Substitutions in a nanobody modelled against a DUF116 domain-containing protein

The target is a DUF116 domain-containing protein from a Euryarchaeota archaeon.

Target sequence: MEDLIEKVMKFGVDFGTRAAVKSVLSKLNADVDRADEVYVKIKNRLNMRAFTRVPYKDRVIFLPHCMRSSEKCQAEFGSDGYDCVHCGCCNISEIVIEAKRLGYRVHVVPGGSMVFKIWNRNPPKAALGVACYFELSEALEKIGHMGVPAVGVPLDRDGCKDTLVNVNEVLRVMRK

Starting nanobody, numbered sequentially rather than by an antibody scheme: EVQLVESGGGLVQAGGSLRLSCVASGITVETAYLAWYRQPPGNERDWVATILYDAIYYADSVKGRFTVSRDNAKNTLYLQMNSLEPEDTATYYCWDTRNRIWGQGTLVTVSS

A model of the two together, with the target as the first chain:
């Protein structure tokens, strides 16, 4: 993967769109189905320094509802997403606790439409997202057009419920 | 390997107090993300309290009556239960969210 990312970046094209990454992958005779993964990794590399320079209080983190326990989570849904009650039935609460301790705004959301509703009410100066590669690539593309540094940490697997993430990776990025 | 062992359960009259212990191995209680759950007879497990670092959260039904604490030297999590009611009758479990490990449970029976 790292060698493929370096080859794509050496093409010297504007990586403002996922389509540009797909085109370069095709020219490299590489698997174009990996375009979302490659795009997210490139955007993370390009955006990380700018993201790190933004104070925690000016950052937002968006977490996906599919990490919630489908059977046990009692979080109420409102205009700011799901309000975690910290019951420990899933890993969301650990991330929320640390994000709030650092000073991030935190939202657990069902999808991209709520991300941008929340964004438009109070735009952040930097963003961290947790989602599958497809959702991350879409969000990073849109946010890139807004001039705000954003980075993403992928879920361990695709799915609609009870999904997992590398919590230590989220914490590491969050603490930069 | 992570293990959690609860103790301190028993029979107590309404209005009484008990302290439950959860002794951990394979993790460090000081930094672990831990919770207390309880399962009333014939019912599902209900959340009681959560601790991570200095953050402590309680279910509404136990606020003001139950207190979570720990002894890092003994690698032990505690649940102090005061003003016990018959509705607090349950098997109490310690839970490690990261490793998804339950303890064996300890039975608390509150008689009226």
């Amino acid at each position: 993967m790292e060698d493929l990312i370096e080859k794509v970046m050496k093409f010297g094209v504007d990586f403002g769109t996922r389509a540009a990454v797909k085109s370069v992958l095709s020219k490299l005779n590489a698997d174009v189905d990996r375009a979302d993964e490659v795009y997210v990794k490139i955007k993370n590399r390009l955006n990380m320094r700018a993201f790190t320079r933004v104070p925690y209080k000016d950052r937002v983190i968006f977490l996906p509802h599919c990490m919630r326990s489908s059977e046990k989570c009692q979080a109420e849904f409102g205009s700011d997403g799901y309000d975690c009650v910290h019951c420990g039935c899933c890993n969301i609460s650990e991330i929320v606790i640390e994000a709030k301790r650092l000073g991030y705004r935190v939202h657990v959301v069902p999808g991209g439409s709520m991300v941008f509703k929340i964004w438009n009410r109070n735009p952040p100066k930097a963003a961290l997202g947790v989602a599958c590669y497809f959702e991350l690539s879409e969000a990073l593309e849109k946010i890139g057009h807004m001039g705000v540094p954003a980075v993403g940490v992928p879920l361990d697997r695709d799915g609609c419920k009870d999904t997992l993430v590398n919590v230590n990776e989220v914490l590491r990025v969050m603490r930069k | 390997e992570v293990q959690l062992v609860e103790s301190g359960g028993g029979l107590v009259q309404a209005g009484g107090s008990l302290r439950l212990s959860c002794v951990a191995s394979g993790i460090t209680v000081e930094t672990a993300y831990l919770a207390w759950y309880r399962q009333p007879p014939g019912n599902e497990r209900d959340w009681v309290a959560t601790i991570l670092y200095d953050a402590i959260y309680y279910a509404d039904s136990v606020k003001g009556r139950f207190t979570v604490s720990r002894d890092n030297a003994k690698n032990t999590l505690y649940l102090q239960m005061n003003s016990l009611e018959p509705e607090d009758t349950a098997t109490y479990y310690c839970w490690d969210t990261r490793n998804r490990i339950w303890g064996q449970g300890t039975l608390v029976t509150v008689s009226s």

Every structure and every effect on binding described here is computed, not measured.

Following V29L, predicted binding to the target is reduced. The binder's Val29 lies in CDR1 and has no lasting contact with the target, yet the leucine mutant cannot be placed on the target with confidence. The contacts do not explain this, although the larger side chain may disturb the shape of the loop. The starting design remains the parent.

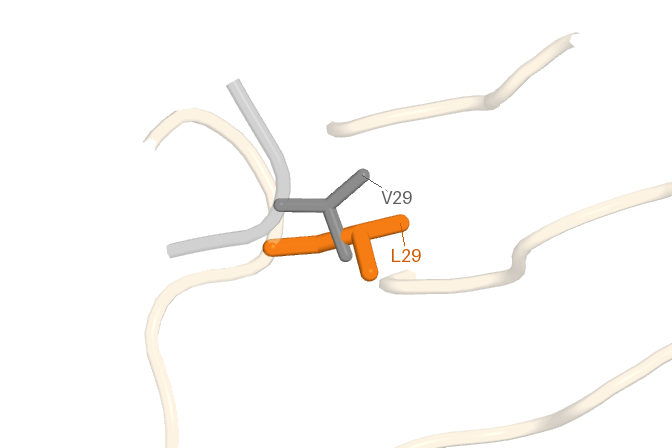
V29L, with no target residue near enough to draw; close-ups show the old side chain in gray, the new one in orange and target residues in blue. Here and below, any dashes link polar atoms that lie close in one sampled model; the text follows the consensus of the predictions, so the two can differ.

Applied to this binder, Y57G is predicted to be highly detrimental. In the parent, Tyr57 of CDR2 rests against the target's His86 and Ile97, spanning a loop and a helix. Glycine offers no side chain to cover either residue and also loosens the backbone, which may be why the mutant has no well-defined binding mode. Tyrosine is retained.

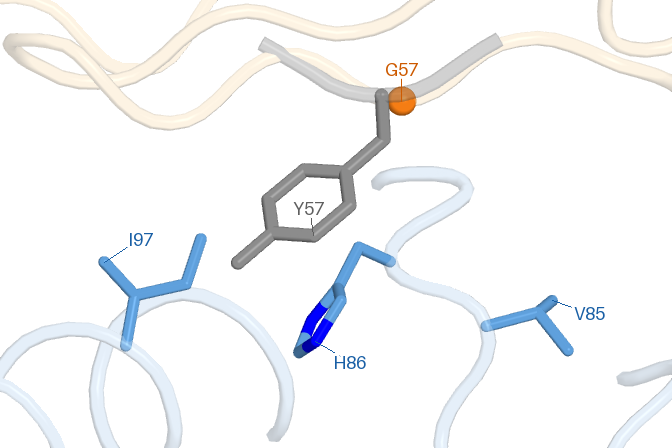
Y57G beside the target's Val85, His86 and Ile97.

For the R98L mutant, the computed result is a large loss relative to the parent. Arg98 in the binder's CDR3 forms a salt bridge with the target's Glu94, lies against Glu94 and Val167, and hydrogen-bonds to Asn168. With leucine, no reliable complex emerges. Leucine supplies nonpolar surface but neither charge nor a side-chain donor, so the polar end of arginine probably matters. The substitution is dropped.

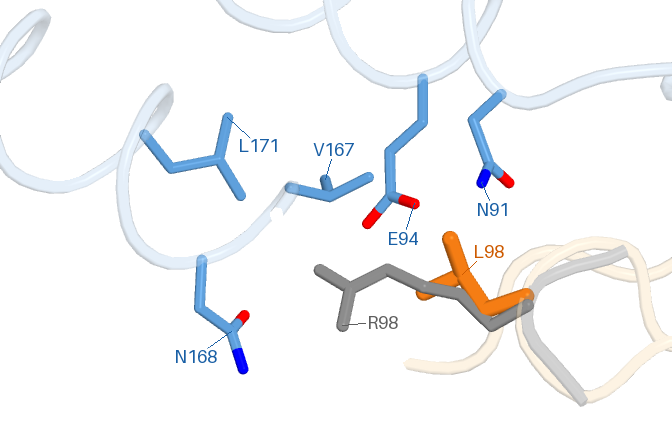
R98L, superposed on the parent's pose, with the target's Asn91, Glu94, Val167, Asn168 and Leu171.

If the binder is given E30S and I56T together, it is expected to bind the target better. Neither position 30 in CDR1 nor position 56 in CDR2 touches the target consistently, before or after. Elsewhere, the binder's Tyr53 gains a hydrogen bond to the target's Arg175, which suggests an indirect effect on how the loops sit. Neither substitution can be credited alone, and both pass into the new parent.

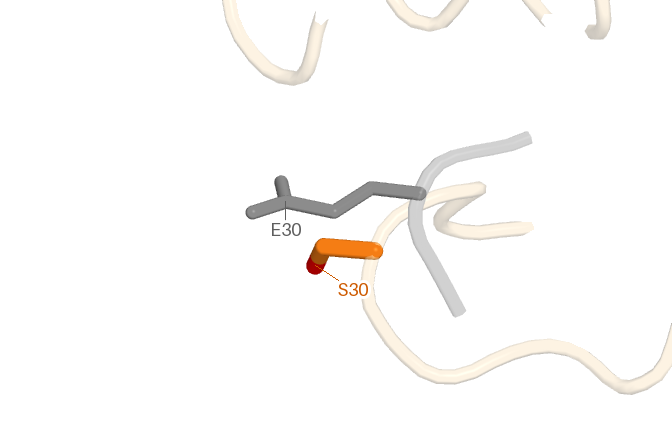
E30S, with no target residue close enough to be shown.

Introducing L52W sharply decreases predicted affinity. The binder's Leu52, in CDR2, sits against Glu94 and Ile97 on a target helix. Tryptophan keeps these partners and also reaches Glu98, but the neighbouring binder residue Tyr53 loses its hydrogen bond to the target's Arg175. The bulky indole may shift CDR2 out of position, so touching more of the target need not mean fitting it better. Leucine stays.

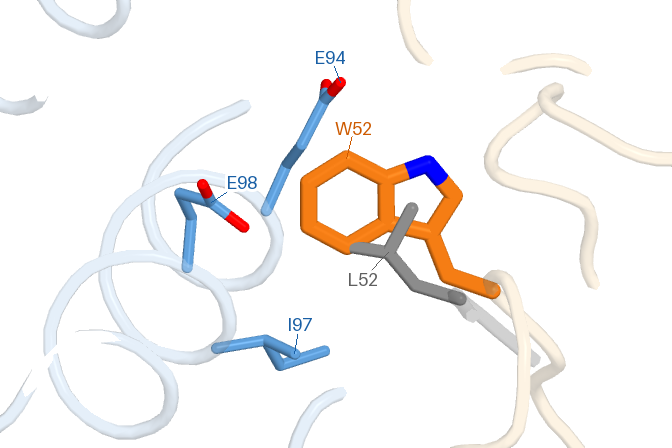
L52W against the target's Glu94, Ile97 and Glu98.

Following R98E, modelled binding is greatly reduced. The substitution puts a carboxylate where the binder's arginine pairs with the target's Glu94 and contacts Val167 and Asn168, and the mutant's placement becomes uncertain. Repulsion from Glu94 is plausible, but uncharged leucine also fares badly here, so the loss of arginine's own interactions may be explanation enough. The parent is unchanged.

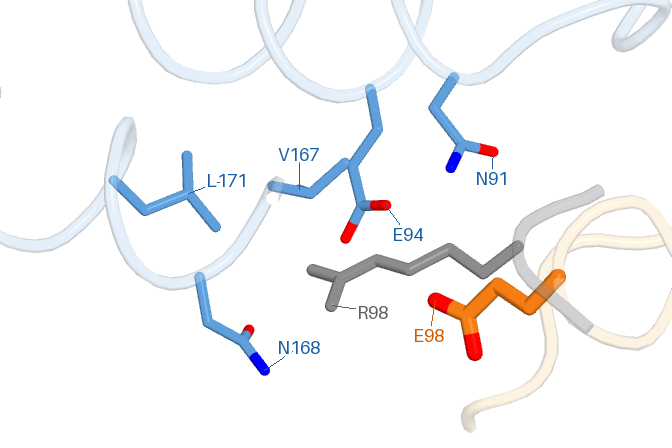
R98E near the target's Asn91, Glu94, Val167, Asn168 and Leu171.

Applied to the parent, Y57K is predicted to be very harmful to binding. The binder gives up the ring that covers the target's His86 and Ile97, and no convincing arrangement of the two proteins remains. Lysine is long but slender, flexible and charged, and appears to be no more a substitute for that flat surface than glycine is. The mutant is set aside.

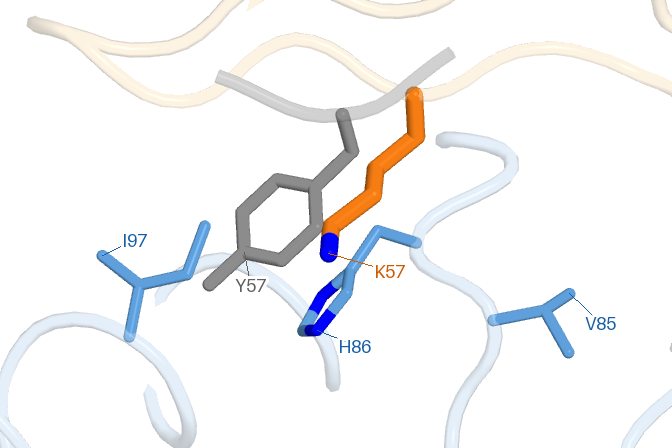
Y57K alongside the target's Val85, His86 and Ile97.

When Y57G and R98T are examined together, the prediction is a large loss relative to the parent. The binder is deprived of both the ring on the target's His86 and Ile97 and the charge that pairs with Glu94, and it has no dependable bound position. Y57G is already very damaging alone in the starting design, so the share due to threonine is unknown. Neither is kept.

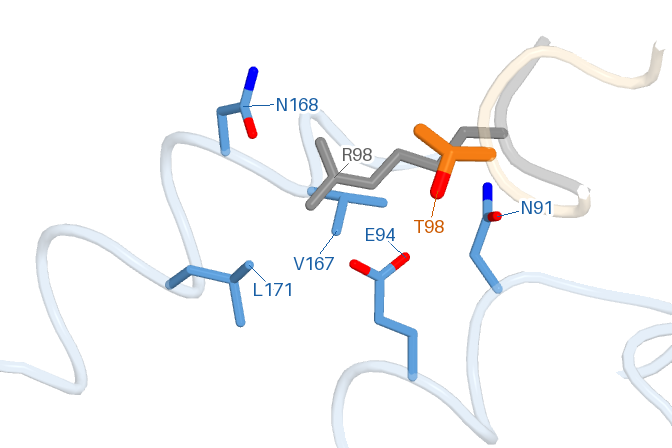
R98T, with the mutant overlaid on the parent's pose, among the target's Asn91, Glu94, Val167, Asn168 and Leu171.

Given L52V, the binder is expected to bind the target worse. The shorter valine still touches the target's Ile97 but no longer reaches Glu94. The hydrogen bond from the binder's Tyr53 to the target's Arg175 also disappears, and a contact gained between framework Trp47 and the target's Val85 evidently does not compensate. Since a larger and a smaller residue both fall short, position 52 seems to favor the size and shape of leucine, which is retained.

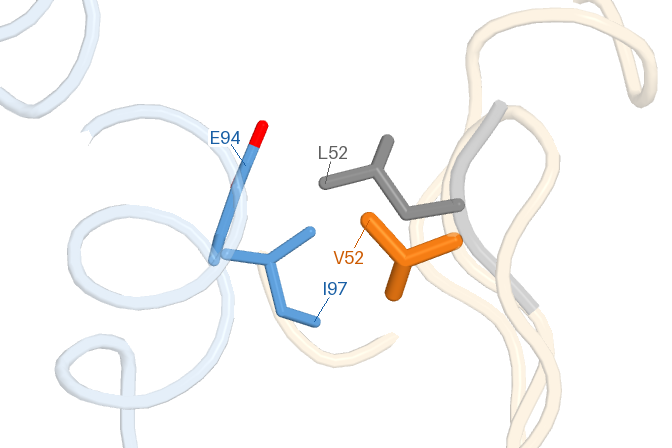
L52V next to the target's Glu94 and Ile97.

Introducing T97Y greatly lowers computed affinity. In the parent, Thr97 of CDR3 hydrogen-bonds to the backbone of the target's Gly88 and nestles against Gly88, Cys90 and Asn91. The tyrosine mutant yields no trustworthy complex. Tyrosine also has a hydroxyl, but carries it at the far end of a ring that is probably too large for so close an approach to the target's main chain. Threonine stays.

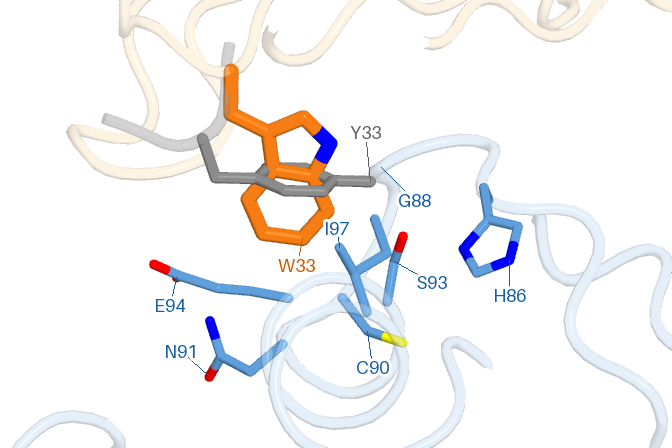
T97Y with the target's Gly88, Cys89, Cys90, Asn91, Ile92 and Glu94.

Following Y33W and Y57W, predicted binding is much reduced. The binder's Tyr33, in CDR1, hydrogen-bonds to the target's Ser93 and to the backbone of His86 and Gly88, while touching Gly88, Ser93, Glu94 and Ile97. The binder's Tyr57 shares His86 and Ile97 with it. With both rings enlarged, the binding mode is unresolved. Crowding is a reasonable inference, although it cannot be assigned to either position, and the pair is discarded.

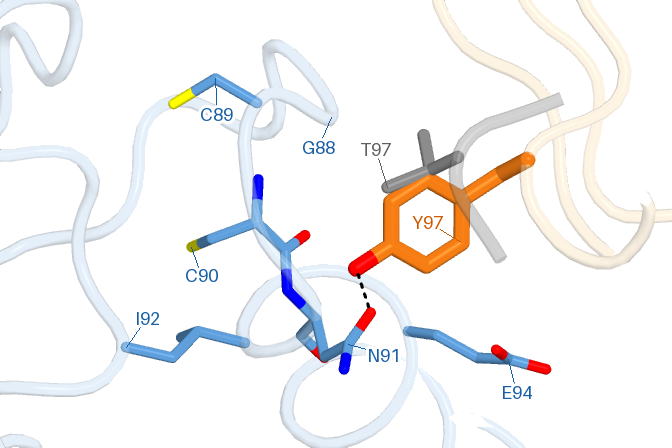
Y33W among the target's His86, Gly88, Cys90, Asn91, Ser93, Glu94 and Ile97.

In this binder, Y53K is predicted to be detrimental. Tyr53 of CDR2 hydrogen-bonds to the target's Arg175, whereas lysine brings a positive charge close to that same arginine. Exchanging an attraction for a likely repulsion would account for the loss, even though the binder's Trp47 gains contact with the target's Val85. The parent keeps its tyrosine.

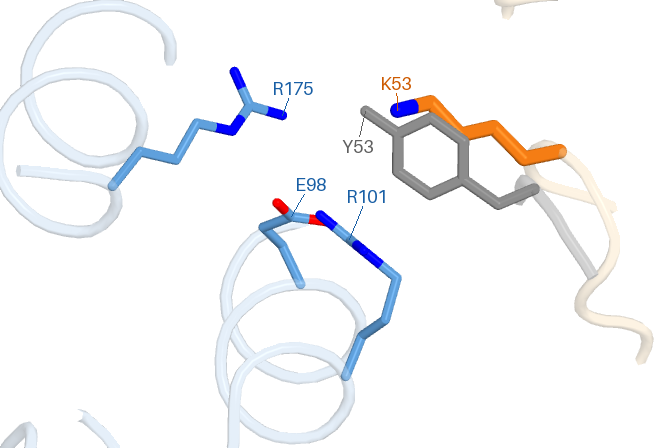
Y53K near the target's Glu98, Arg101 and Arg175.

For the mutant carrying Y53F and Y57S, computed binding falls far below that of the parent. Phenylalanine lacks the hydroxyl with which the binder's Tyr53 can bond to the target's Arg175, and serine is too small to replace the ring on His86 and Ile97. The mutant cannot be positioned reliably. Earlier results at position 57 suggest that serine could be sufficient cause, but the effects are not separated. Both substitutions are dropped.

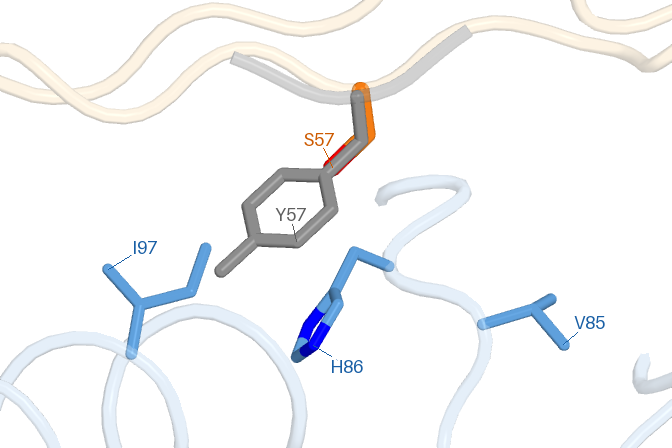
Y57S beside the target's Val85, His86 and Ile97.

If the binder receives Y53N and W95H, it is expected to bind far worse. In the parent, Tyr53 bonds to the target's Arg175, and Trp95 of CDR3 hydrogen-bonds to the backbone of the target's Gly88. Asparagine and histidine can also form hydrogen bonds, but they are shorter and may not reach the same partners. No clear bound structure is obtained to show which change matters more, and neither is carried forward.

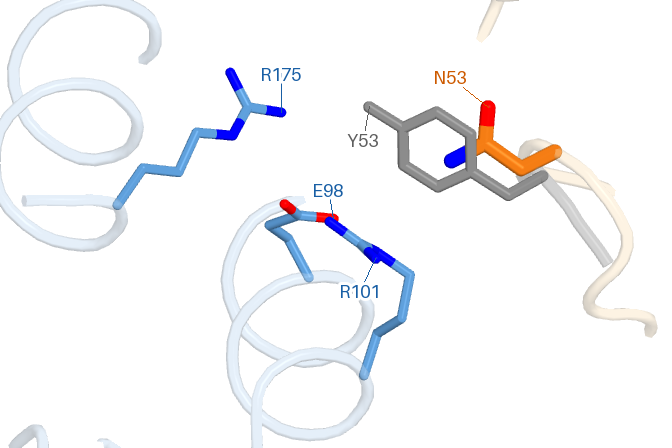
Y53N with the target's Glu98, Arg101 and Arg175.

Introducing Y33D and R98N strongly decreases predicted affinity. Aspartate replaces the binder's ring beside the target's Ser93 and Glu94 with a short acidic group, while asparagine removes the positive partner of Glu94. The complex is poorly defined. Both changes make the binder more negative near an acidic target residue, which may contribute, but their individual costs are unknown. The parent stands.

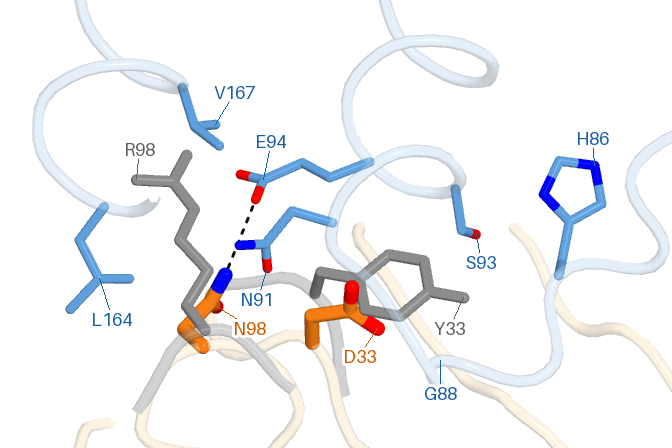
Y33D and R98N with the target's His86, Gly88, Asn91, Ser93, Glu94, Leu164 and Val167.

Following A32S, modelled binding is enhanced. Position 32 of the binder's CDR1 makes no persistent contact with the target as either alanine or serine, so the contacts offer no explanation. The added hydroxyl might influence the loop's conformation or solvation. Ser32 joins Ser30 and Thr56 in the parent.

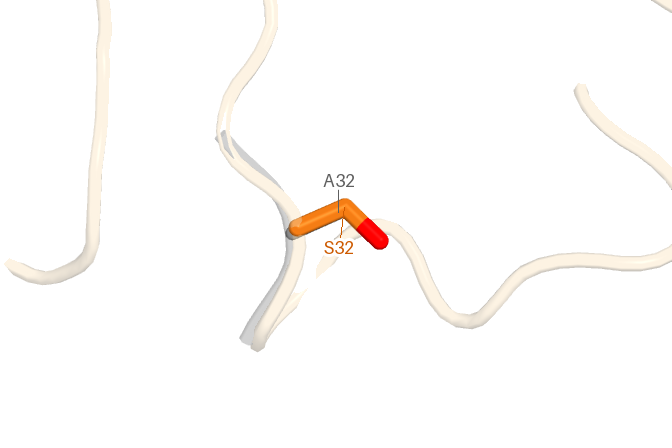
A32S, with no target residue within drawing range.

Applied to this parent, Y33L is predicted to be beneficial. Leucine stays against the target's Ser93 and Glu94, but gives up tyrosine's hydrogen bonds to His86, Gly88 and Ser93 and its packing with Gly88 and Ile97. The binder's Trp47 gains contact with the target's Val85, while its Arg98 stops packing against Glu94 but keeps the salt bridge. The contacts alone do not account for the gain. Hydrogen bonds at an interface must repay the cost of removing water, and a compact nonpolar side chain may simply settle against this helix more easily. Leu33 is carried forward.

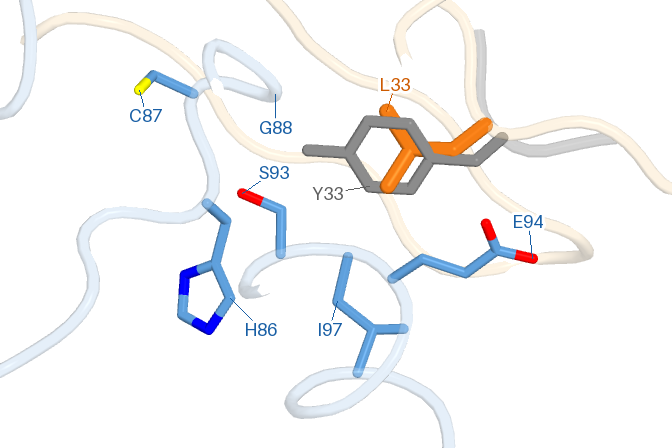
Y33L among the target's His86, Cys87, Gly88, Ser93, Glu94 and Ile97.

When L33E is examined, the predicted result is a loss relative to the parent. Glutamate preserves the packing with the target's Ser93 and Glu94 and adds hydrogen bonds to Ser93 and the Glu94 backbone. The binder's Tyr53 also gains a hydrogen bond to the target's Glu98 and contact with Arg101. However, the binder's Thr97 loses its bond to the Gly88 backbone and its contact with Cys90 and Asn91. This weaker hold on the target loop, perhaps with the cost of burying a carboxylate near Glu94, seems to outweigh the additions. Leucine is retained.

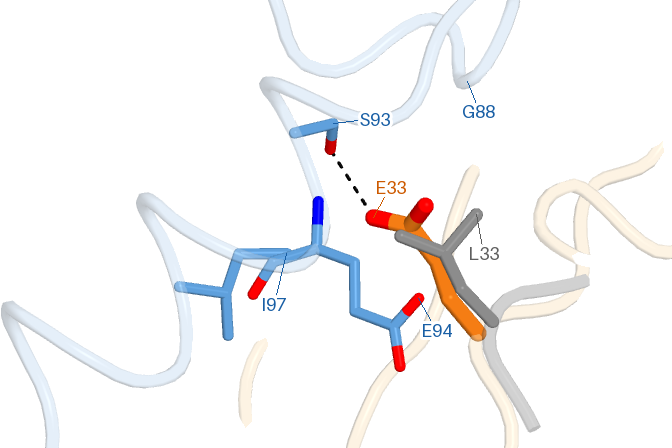
L33E beside the target's Gly88, Ser93, Glu94 and Ile97.

The best design overall carries E30S, A32S, Y33L and I56T. It is predicted to bind far better than the starting nanobody, and its interface is modelled with confidence.

Final sequence: EVQLVESGGGLVQAGGSLRLSCVASGITVSTSLLAWYRQPPGNERDWVATILYDATYYADSVKGRFTVSRDNAKNTLYLQMNSLEPEDTATYYCWDTRNRIWGQGTLVTVSS

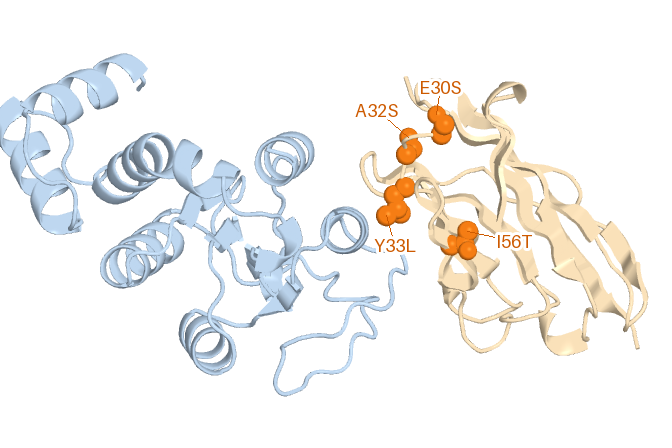
The whole final complex, with the target in pale blue, the binder in pale orange and the side chains that differ from the start as orange spheres.

The predictions favor a binder that holds the backbone of the target loop from Val85 to Cys90 while covering the adjacent helix at Ser93, Glu94 and Ile97. On the loop, the binder's Thr50 hydrogen-bonds to His86, its Tyr37 and Trp47 to Cys87, and its Trp95 and Thr97 to Gly88. The backbone of framework Arg45 also bonds to the target's Lys72. Of these binder positions, only 97 is varied alone, and there the small threonine is strongly preferred to tyrosine.

Facing the helices, the favored binder has a long, positive arginine at 98 to pair with the target's Glu94, a tyrosine ring at 57 across His86 and Ile97, medium-sized nonpolar leucines at 33 and 52, and an uncharged hydrogen-bonding tyrosine at 53 for Arg175. Away from direct contact, the predictions also favor the binder's Ser32 and the combination of Ser30 with Thr56, and prefer valine to leucine at 29.

They argue against extra bulk at binder positions 52 and 97, shortening Leu52, replacing Tyr57 or Arg98, and placing a negative charge near the target's Glu94 or a positive one near its Arg175. On this surface, predicted binding appears to depend more on the fit and charge of each side chain than on how many contacts it adds.